# Nanobody substitutions against a bacterial cupin

The target, a bacterial Cupin 2 conserved barrel domain protein, posed a problem of mixed chemistry. Its site set hydrophobic side chains and exposed strand backbone among loops bearing both positive and negative charges. A binder had to cover the greasy patches while leaving the nearby polar groups with partners.

Target sequence: MEVKVIKTFKEAKQIWLGLEQEGHRRKVFRAVDEEQIGAKNMVAGVTIFEPGERCAAHSHPGSEEIDFVISGGCLAIDVTNNKQIRMEKNDFMWIPDGVEHIHYNDTEEPLVLLWCYAPPGQLPTK

Starting nanobody: QVQLQESGGGLVQAGGSLRLSCAASGNPDAFINAGWYRQAPGKEREFVAAIVRGDVTFYADSVKGRFTISRDNAKNTVYLQMNSLKPEDTAVYYCASFSNGYWGQGTQVTVSS

A model of the two together, with the target as the first chain:
């Protein structure tokens, strides 16, 4: 096993999520996983939320998540704890195991969001 | 200080409808980002619906298509229209202000078969 580099926007697996509900469409670049590079203990990628785009409330049972804002910003809601959070460029957010949350790009600029969870889990499809 | 007061709960037969209301006082912006939760006996409180800036809405899978969240900014009030009610919807329903982290006191909804 050797060090591998994924050129995110050229090489990562591109996935459209949320196609079944208006405003939930978003583009995902899944870069680090078992299929592409043999990663066994984590999954990571980048999601682009255009203005107005969002995901359904969801959690990742059994996994912790970190998020990092590469550019743009968003409203995040810690749904489990009834808490709104403003994320801005260069912010980390840690999401404990089982905490239900939402990201909603309520700004006029694209949100480019790095995410990682460990152990690996499924992407939030809605 | 913000206070939240729910109303509209009650007893209804399966297939019926109820409309819950939650009025906020003390802060006119309490419901810019607002939600409804519910708690059945012996279970943890669970998310039901949210309405956020721009009137964008979110629903738990178990209620999507049956429940509708809305608000009236002039009355500083958020609503939950509950249609096609099922016995599984029986719970105490709480409104929430995400801006403040406050909960209402709850209103009982009981759906009989």
């Amino acid at each position: 096993m050797e060090v591998k580099v994924i050129k995110t926007f050229k090489e990562a697996k591109q996935i459209w999520l949320g196609l079944e509900q208006e405003g939930h469409r978003r583009k995902v670049f899944r870069a680090v996983d078992e299929e592409q590079i043999g990663a066994k203990n984590m999954v990571a990628g980048v999601t682009i939320f255009e203005p107005g785009e969002r995901c359904a409330a969801h959690s990742h049972p059994g996994s912790e998540e970190i998020d990092f804002v590469i550019s743009g910003g968003c409203l995040a809601i810690d749904v489990t704890n009834n808490k709104q959070i403003r994320m801005e460029k260069n912010d980390f957010m840690w999401i404990p195991d089982g905490v239900e949350h939402i990201h909603y790009n309520d700004t006029e600029e694209p949100l480019v969001l790095l995410w990682c969870y460990a152990p690996p889990g499924q992407l939030p499809t809605k | 200080q913000v206070q939240l007061q729910e109303s509209g709960g009650g007893l209804v037969q399966a297939g019926g409808s109820l409309r819950l209301s939650c009025a906020a006082s003390g802060n006119p912006d309490a419901f810019i980002n607002a939600g409804w939760y519910r708690q059945a006996p012996g279970k943890e409180r669970e998310f039901v619906a949210a309405i956020v800036r721009g009137d964008v809405t979110f629903y738990a899978d178990s209620v999507k298509g049956r429940f509708t969240i809305s608000r009236d900014n002039a009355k500083n009030t958020v609503y939950l229209q509950m249609n096609s009610l099922k016995p599984e919807d029986t719970a105490v329903y709480y409104c929430a202000s995400f801006s403040n982290g406050y909960w209402g006191q709850g209103t009982q909804v009981t759906v009989s078969s």

All structures and outcomes here came from computation, and no affinity was measured. Residues are numbered sequentially along each chain, not by an antibody scheme, and every substitution was in the binder.

In the starting model, the binder's CDR2 lay against target Arg54, Leu75, Ile102 and Tyr104, while CDR3 met target Ile77, Asn82 and Gln84. Framework residues Tyr37 and Phe47 covered target Val79. This design was the initial lead, and each mutant was built from and compared with the current lead.

## G101Y

Binder Gly101, in CDR3, made a backbone hydrogen bond to target Asn82. Given G101Y, the binder was predicted to bind far worse. No reliable pose emerged, so new contacts could not be read. Glycine allows tight approaches and unusual backbone angles, and a bulky tyrosine may have denied the loop either.

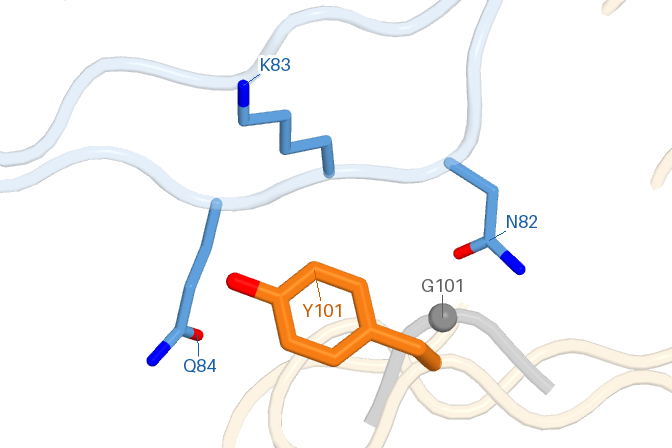
G101Y laid onto the earlier pose near target Asn82, Lys83 and Gln84, with the old side chain gray, the new one orange and target residues blue. Each close-up shows one of several predicted models, with close polar atoms joined by dashes; only those that persist from model to model count as bonds in the text.

## F98P/S99N

In CDR3, Phe98 rested against target Ile77 and Asn82 and shared a backbone-to-backbone hydrogen bond with Gln84, which binder Ser99 only grazed. With F98P/S99N applied, predicted binding fell steeply, and the complex could not be placed with confidence. Proline lacks both the aromatic ring and the backbone NH, a plausible cost, though the asparagine may also have contributed.

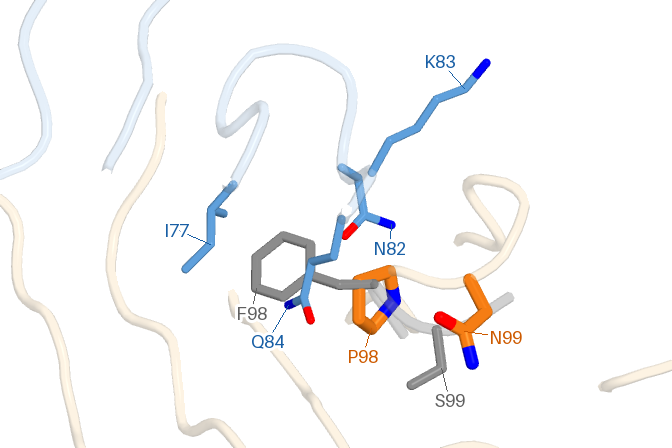
F98P/S99N with target Ile77, Asn82, Lys83 and Gln84.

## F58V

Phe58, in CDR2, lay against target Arg54 and Ile102. F58V made the modelled binding far weaker and left the pose uncertain. Valine may have given up the ring's coverage of those side chains while offering no polar contact in exchange.

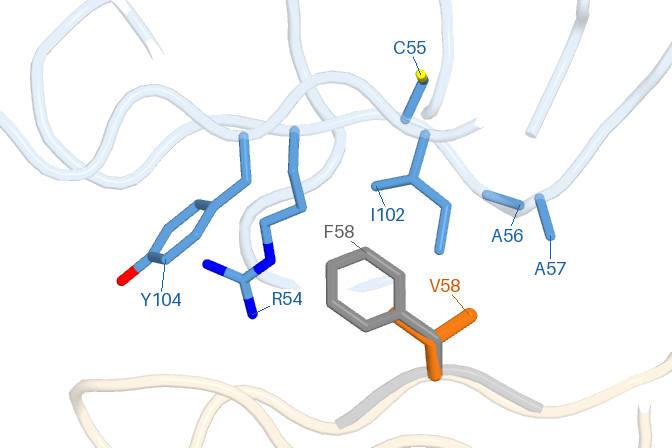
F58V laid onto the earlier pose near target Arg54, Ile102 and Tyr104.

## S99P

Binder Ser99 had only marginal contact with target Gln84. As for S99P, the mutant was expected to bind far more loosely, and it yielded no trustworthy pose. Since the serine contributed little directly, proline's rigid backbone probably disturbed the loop around the neighboring Phe98.

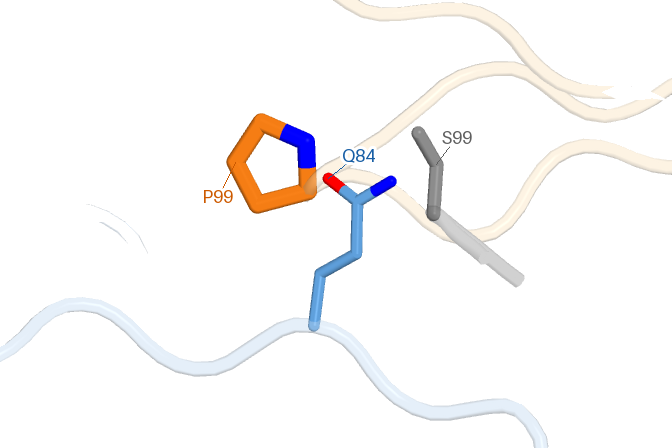
S99P with target Gln84.

## F31L/S99P

Phe31, in CDR1, had no consistent contact with the target, and Ser99 brushed target Gln84. For the F31L/S99P mutant, the computed interface was far worse, with no dependable binding mode. S99P alone had been as damaging, so little could be learned about the leucine.

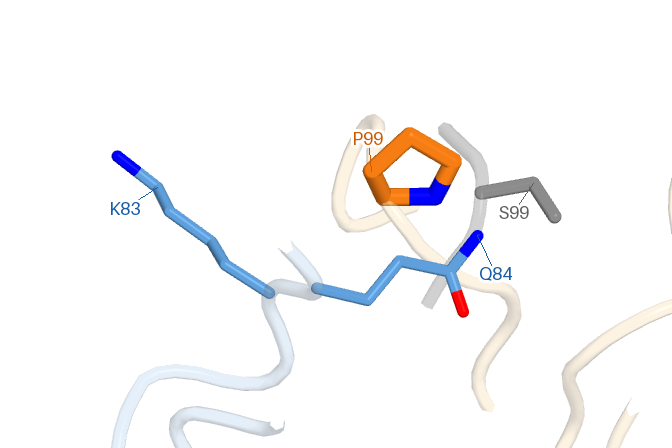
The S99P substitution with target Lys83 and Gln84.

## A96K/S99T

In CDR3, Ala96 just reached target Asn82, and Ser99 just reached Gln84. Given A96K/S99T, the binder was judged likely to bind far worse. Its placement was unresolved. A long, charged lysine might have crowded the base of the loop, but this mutant could not separate the two substitutions.

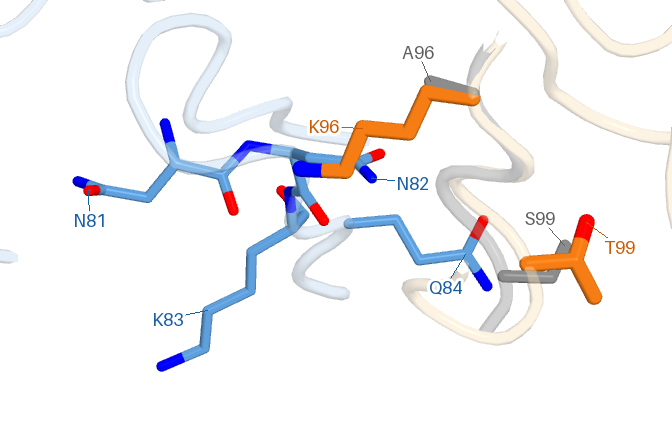
A96K/S99T laid onto the earlier pose near target Asn82, Lys83 and Gln84.

## F98Y/G101N

Binder Phe98 contacted target Ile77, Asn82 and Gln84, while the Gly101 backbone bonded to Asn82. When F98Y/G101N was applied, predicted binding dropped sharply and no credible pose remained. Tyrosine preserved the ring, so its added hydroxyl, the loss of glycine's flexibility, or both could have been responsible.

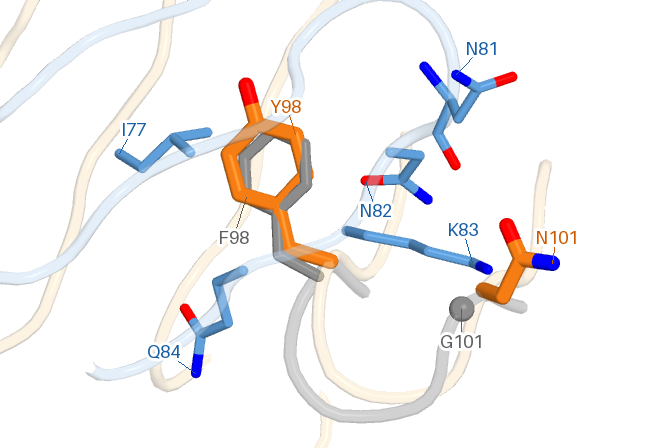
F98Y/G101N with target Ile77, Asn82, Lys83 and Gln84.

## F58N/S99T

Binder Phe58 covered target Arg54 and Ile102, and Ser99 skimmed Gln84. F58N/S99T made the binder far weaker in the prediction, without a settled pose. Losing the ring was a possible cause, as with F58V, although the threonine's share was unknown.

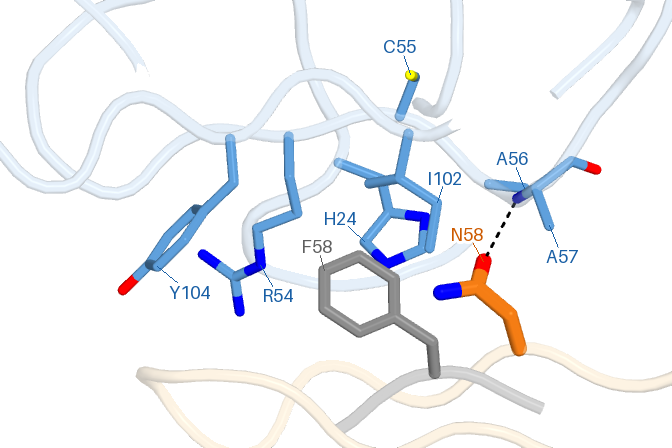
The F58N substitution with target His24, Arg54, Ile102 and Tyr104.

## F98L/S99Q

Binder Phe98 sat against target Ile77 and Asn82, and both it and Ser99 reached Gln84. With F98L/S99Q, binding was computed to be far looser, and the docking was unreliable. Leucine is hydrophobic but may not have filled the space of a flat ring, and the longer glutamine could have added strain.

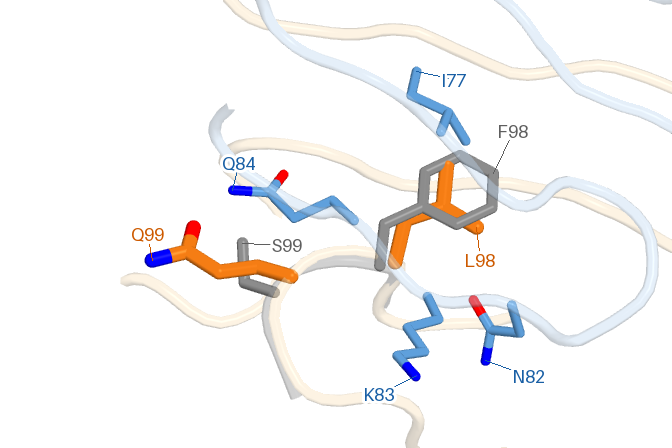
F98L/S99Q with target Ile77, Asn82, Lys83 and Gln84.

## G54K

Binder Gly54, in CDR2, made no lasting contact with the target. For the G54K mutant, the interface was predicted to bind better. The new lysine formed a salt bridge with target Glu108, probably because its long, flexible side chain could reach an acidic loop that glycine could not. It did so without replacing any existing side-chain contact. This mutant became the current lead.

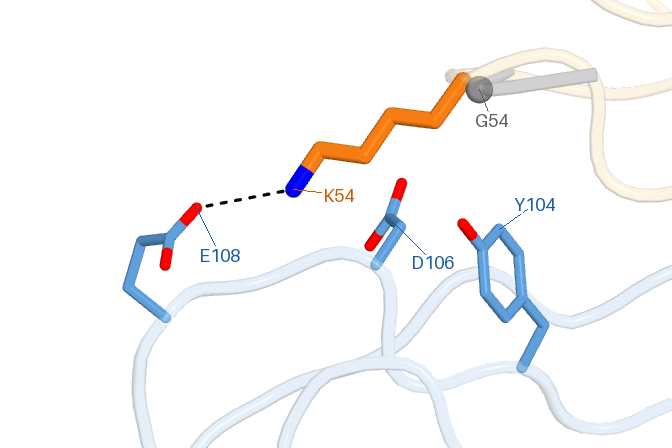
G54K with target Tyr104, Asp106 and Glu108.

## S99P/G101S

In the current lead, binder Ser99 and Gly101 only grazed target Gln84 and Asn82, respectively. Given S99P/G101S, the binder was expected to bind far worse, and no convincing complex was found. The added salt bridge evidently did not rescue a loop carrying this proline, and the effect of the new serine could not be isolated.

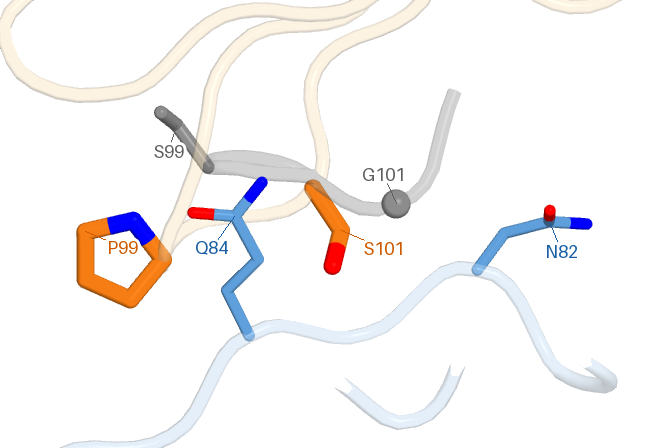
S99P/G101S with target Asn82 and Gln84.

## F98K/G101R

Binder Phe98 still met target Ile77, Asn82 and Gln84, with Gly101 lightly touching Asn82. With F98K/G101R applied, modelled binding went down heavily and the pose became indeterminate. Two positive side chains near target Lys83 may have been repelled, and lysine was a poor chemical match for Ile77.

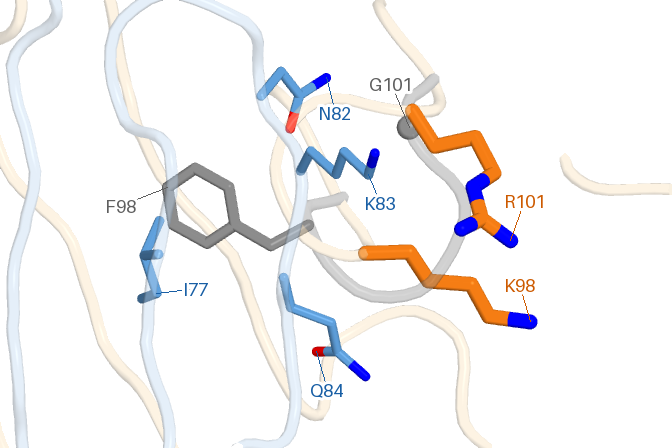
F98K/G101R laid onto the earlier pose near target Ile77, Asn82, Lys83 and Gln84.

## F98L/Y102A

Alongside Phe98's contacts with target Ile77, Asn82 and Gln84, binder Tyr102 in CDR3 made a backbone hydrogen bond to Asn82. F98L/Y102A made predicted binding far worse. Leu98 still lay against Ile77 and Asn82, and Ala102 kept its hydrogen bond, but the backbone pairing with Gln84 was gone. Removing both rings may have loosened the loop, though neither substitution could be blamed alone.

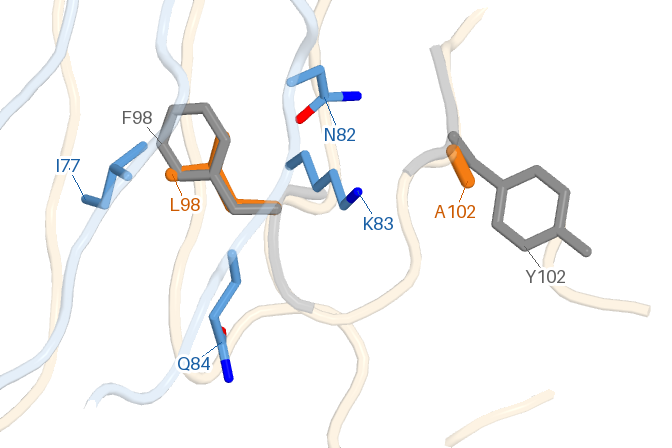
F98L/Y102A with target Ile77, Asn82, Lys83 and Gln84.

## S99T

Binder Ser99 remained at the fringe of target Gln84. On its own, S99T was predicted to bind more tightly than the current lead. Threonine touched Gln84 just as lightly, so the contacts did not explain the gain; its branched side chain may have steadied the loop. The result also suggested that A96K and F58N had driven the earlier losses in their pairs, although those mutants lacked Lys54. The new lead carried G54K/S99T.

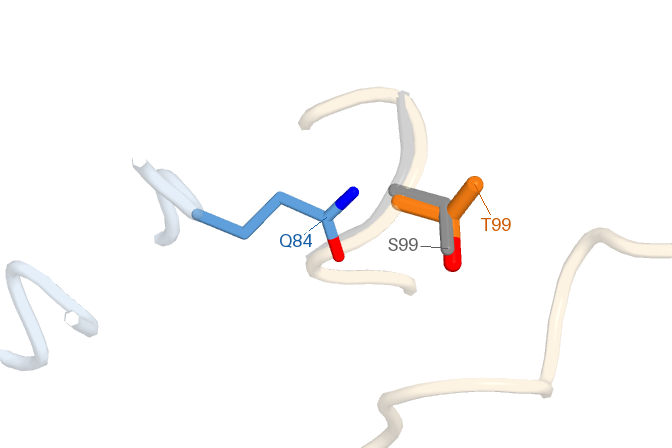
S99T with target Gln84.

## F58Y

The ring of binder Phe58 still leaned on target Arg54 and Ile102. For the F58Y mutant, the computed interface was far worse. Tyrosine contacted the same residues, leaving the loss unexplained by the contacts. One possibility was that its hydroxyl found neither room nor a partner.

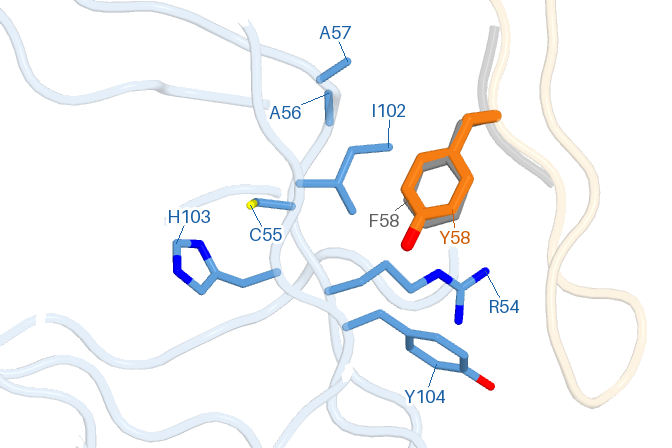
F58Y with target Arg54, Ile102, His103 and Tyr104.

## S97H/T99N

In CDR3, Ser97 brushed target Asn82 and Thr99 brushed Gln84. Given S97H/T99N, the binder was predicted to bind worse. His97 made a backbone hydrogen bond to Gln84, and Asn99 now grazed Asn82. Binder Tyr37 also gained contact with target Asn82, as did Phe98 with Lys83 and Gln84. These additions did not account for the decline, which may have reflected a shifted loop or the loss of the threonine.

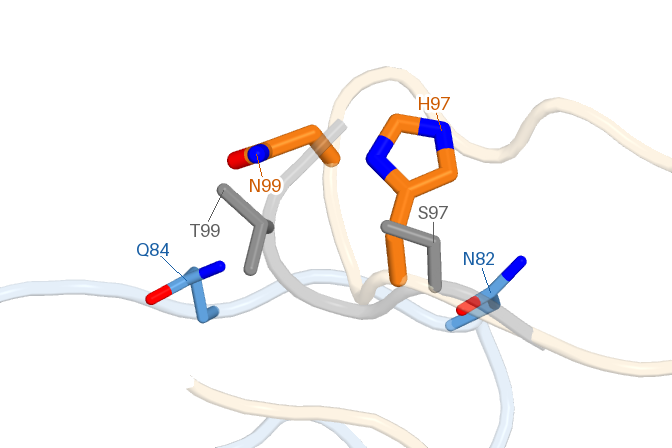
S97H/T99N with target Asn82 and Gln84.

## V52L/F58S

In CDR2, Val52 touched target Leu75 and Tyr104, while Phe58 covered Arg54 and Ile102. With V52L/F58S applied, predicted binding went up. Leu52 kept Tyr104 and exchanged Leu75 for Ile77, and Ser58 hydrogen-bonded to target His24. The backbones of binder Thr57 and Tyr59 gained hydrogen bonds to target Arg54 and Gln21, respectively, while binder Lys64 lost its hydrogen bond to Gln21.

The ring at position 58 was therefore dispensable in this setting. A small hydroxyl side chain may have let the binder's backbone approach more closely while leucine maintained hydrophobic contact, a combination absent from the valine, asparagine and tyrosine mutants. Neither substitution was tested alone, so the credit belonged to the pair, and both were kept.

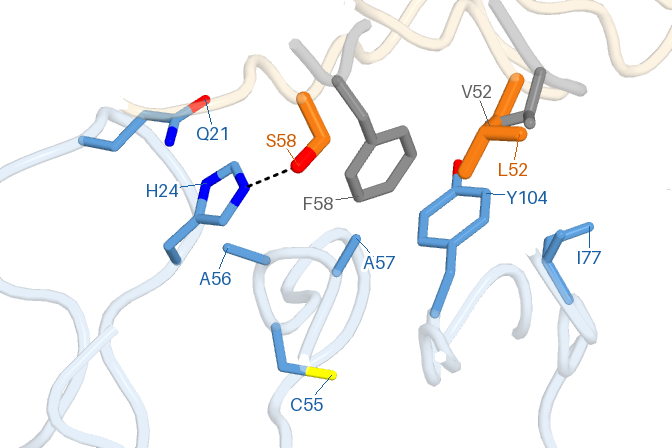
V52L/F58S with target Gln21, His24, Ile77 and Tyr104.

## The resulting design

The best design overall carried V52L/G54K/F58S/S99T. It was predicted to bind far better than the starting nanobody, and its interface was modelled with confidence.

Final nanobody: QVQLQESGGGLVQAGGSLRLSCAASGNPDAFINAGWYRQAPGKEREFVAAILRKDVTSYADSVKGRFTISRDNAKNTVYLQMNSLKPEDTAVYYCASFTNGYWGQGTQVTVSS

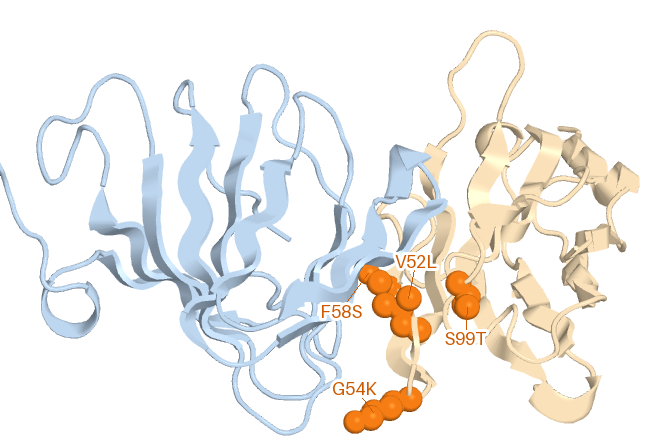
The whole final complex, with the target pale blue, the binder pale orange and side chains that differ from the start as orange spheres.

## What the predictions favored

The predictions favored hydrophobic cover for the target's Ile77, Val79 and Tyr104. In the final binder, Leu52 and Phe98 met Ile77, Tyr37 and Phe47 covered Val79, and Leu52 and Val56 lay against Tyr104. Polar contacts surrounded these patches, with binder Asn33 bonding to target Gln84 and Asp61 pairing with Lys126. The framework contacts and those of Asn33 and Val56 were never tested by substitution.

In CDR2, the models favored positive charge facing the target's acidic loop, where binder Arg53 paired with Asp106 and Lys54 with Glu108, although Arg53 also stayed close to the like-charged target Arg86. At binder position 58, they favored serine, bonded to target His24, when accompanied by Leu52. Valine, tyrosine and asparagine there all appeared in mutants with far weaker predicted binding.

In CDR3, they favored preserving the backbone hydrogen bonds to target Asn82 and Gln84, with phenylalanine at 98, threonine at 99 and glycine at 101. Every mutant that replaced Phe98 or Gly101 fared far worse, though most carried a second substitution. The clearest things to avoid were proline at 99 and a bulky ring at 101, with more tentative evidence against long, positively charged side chains in this loop.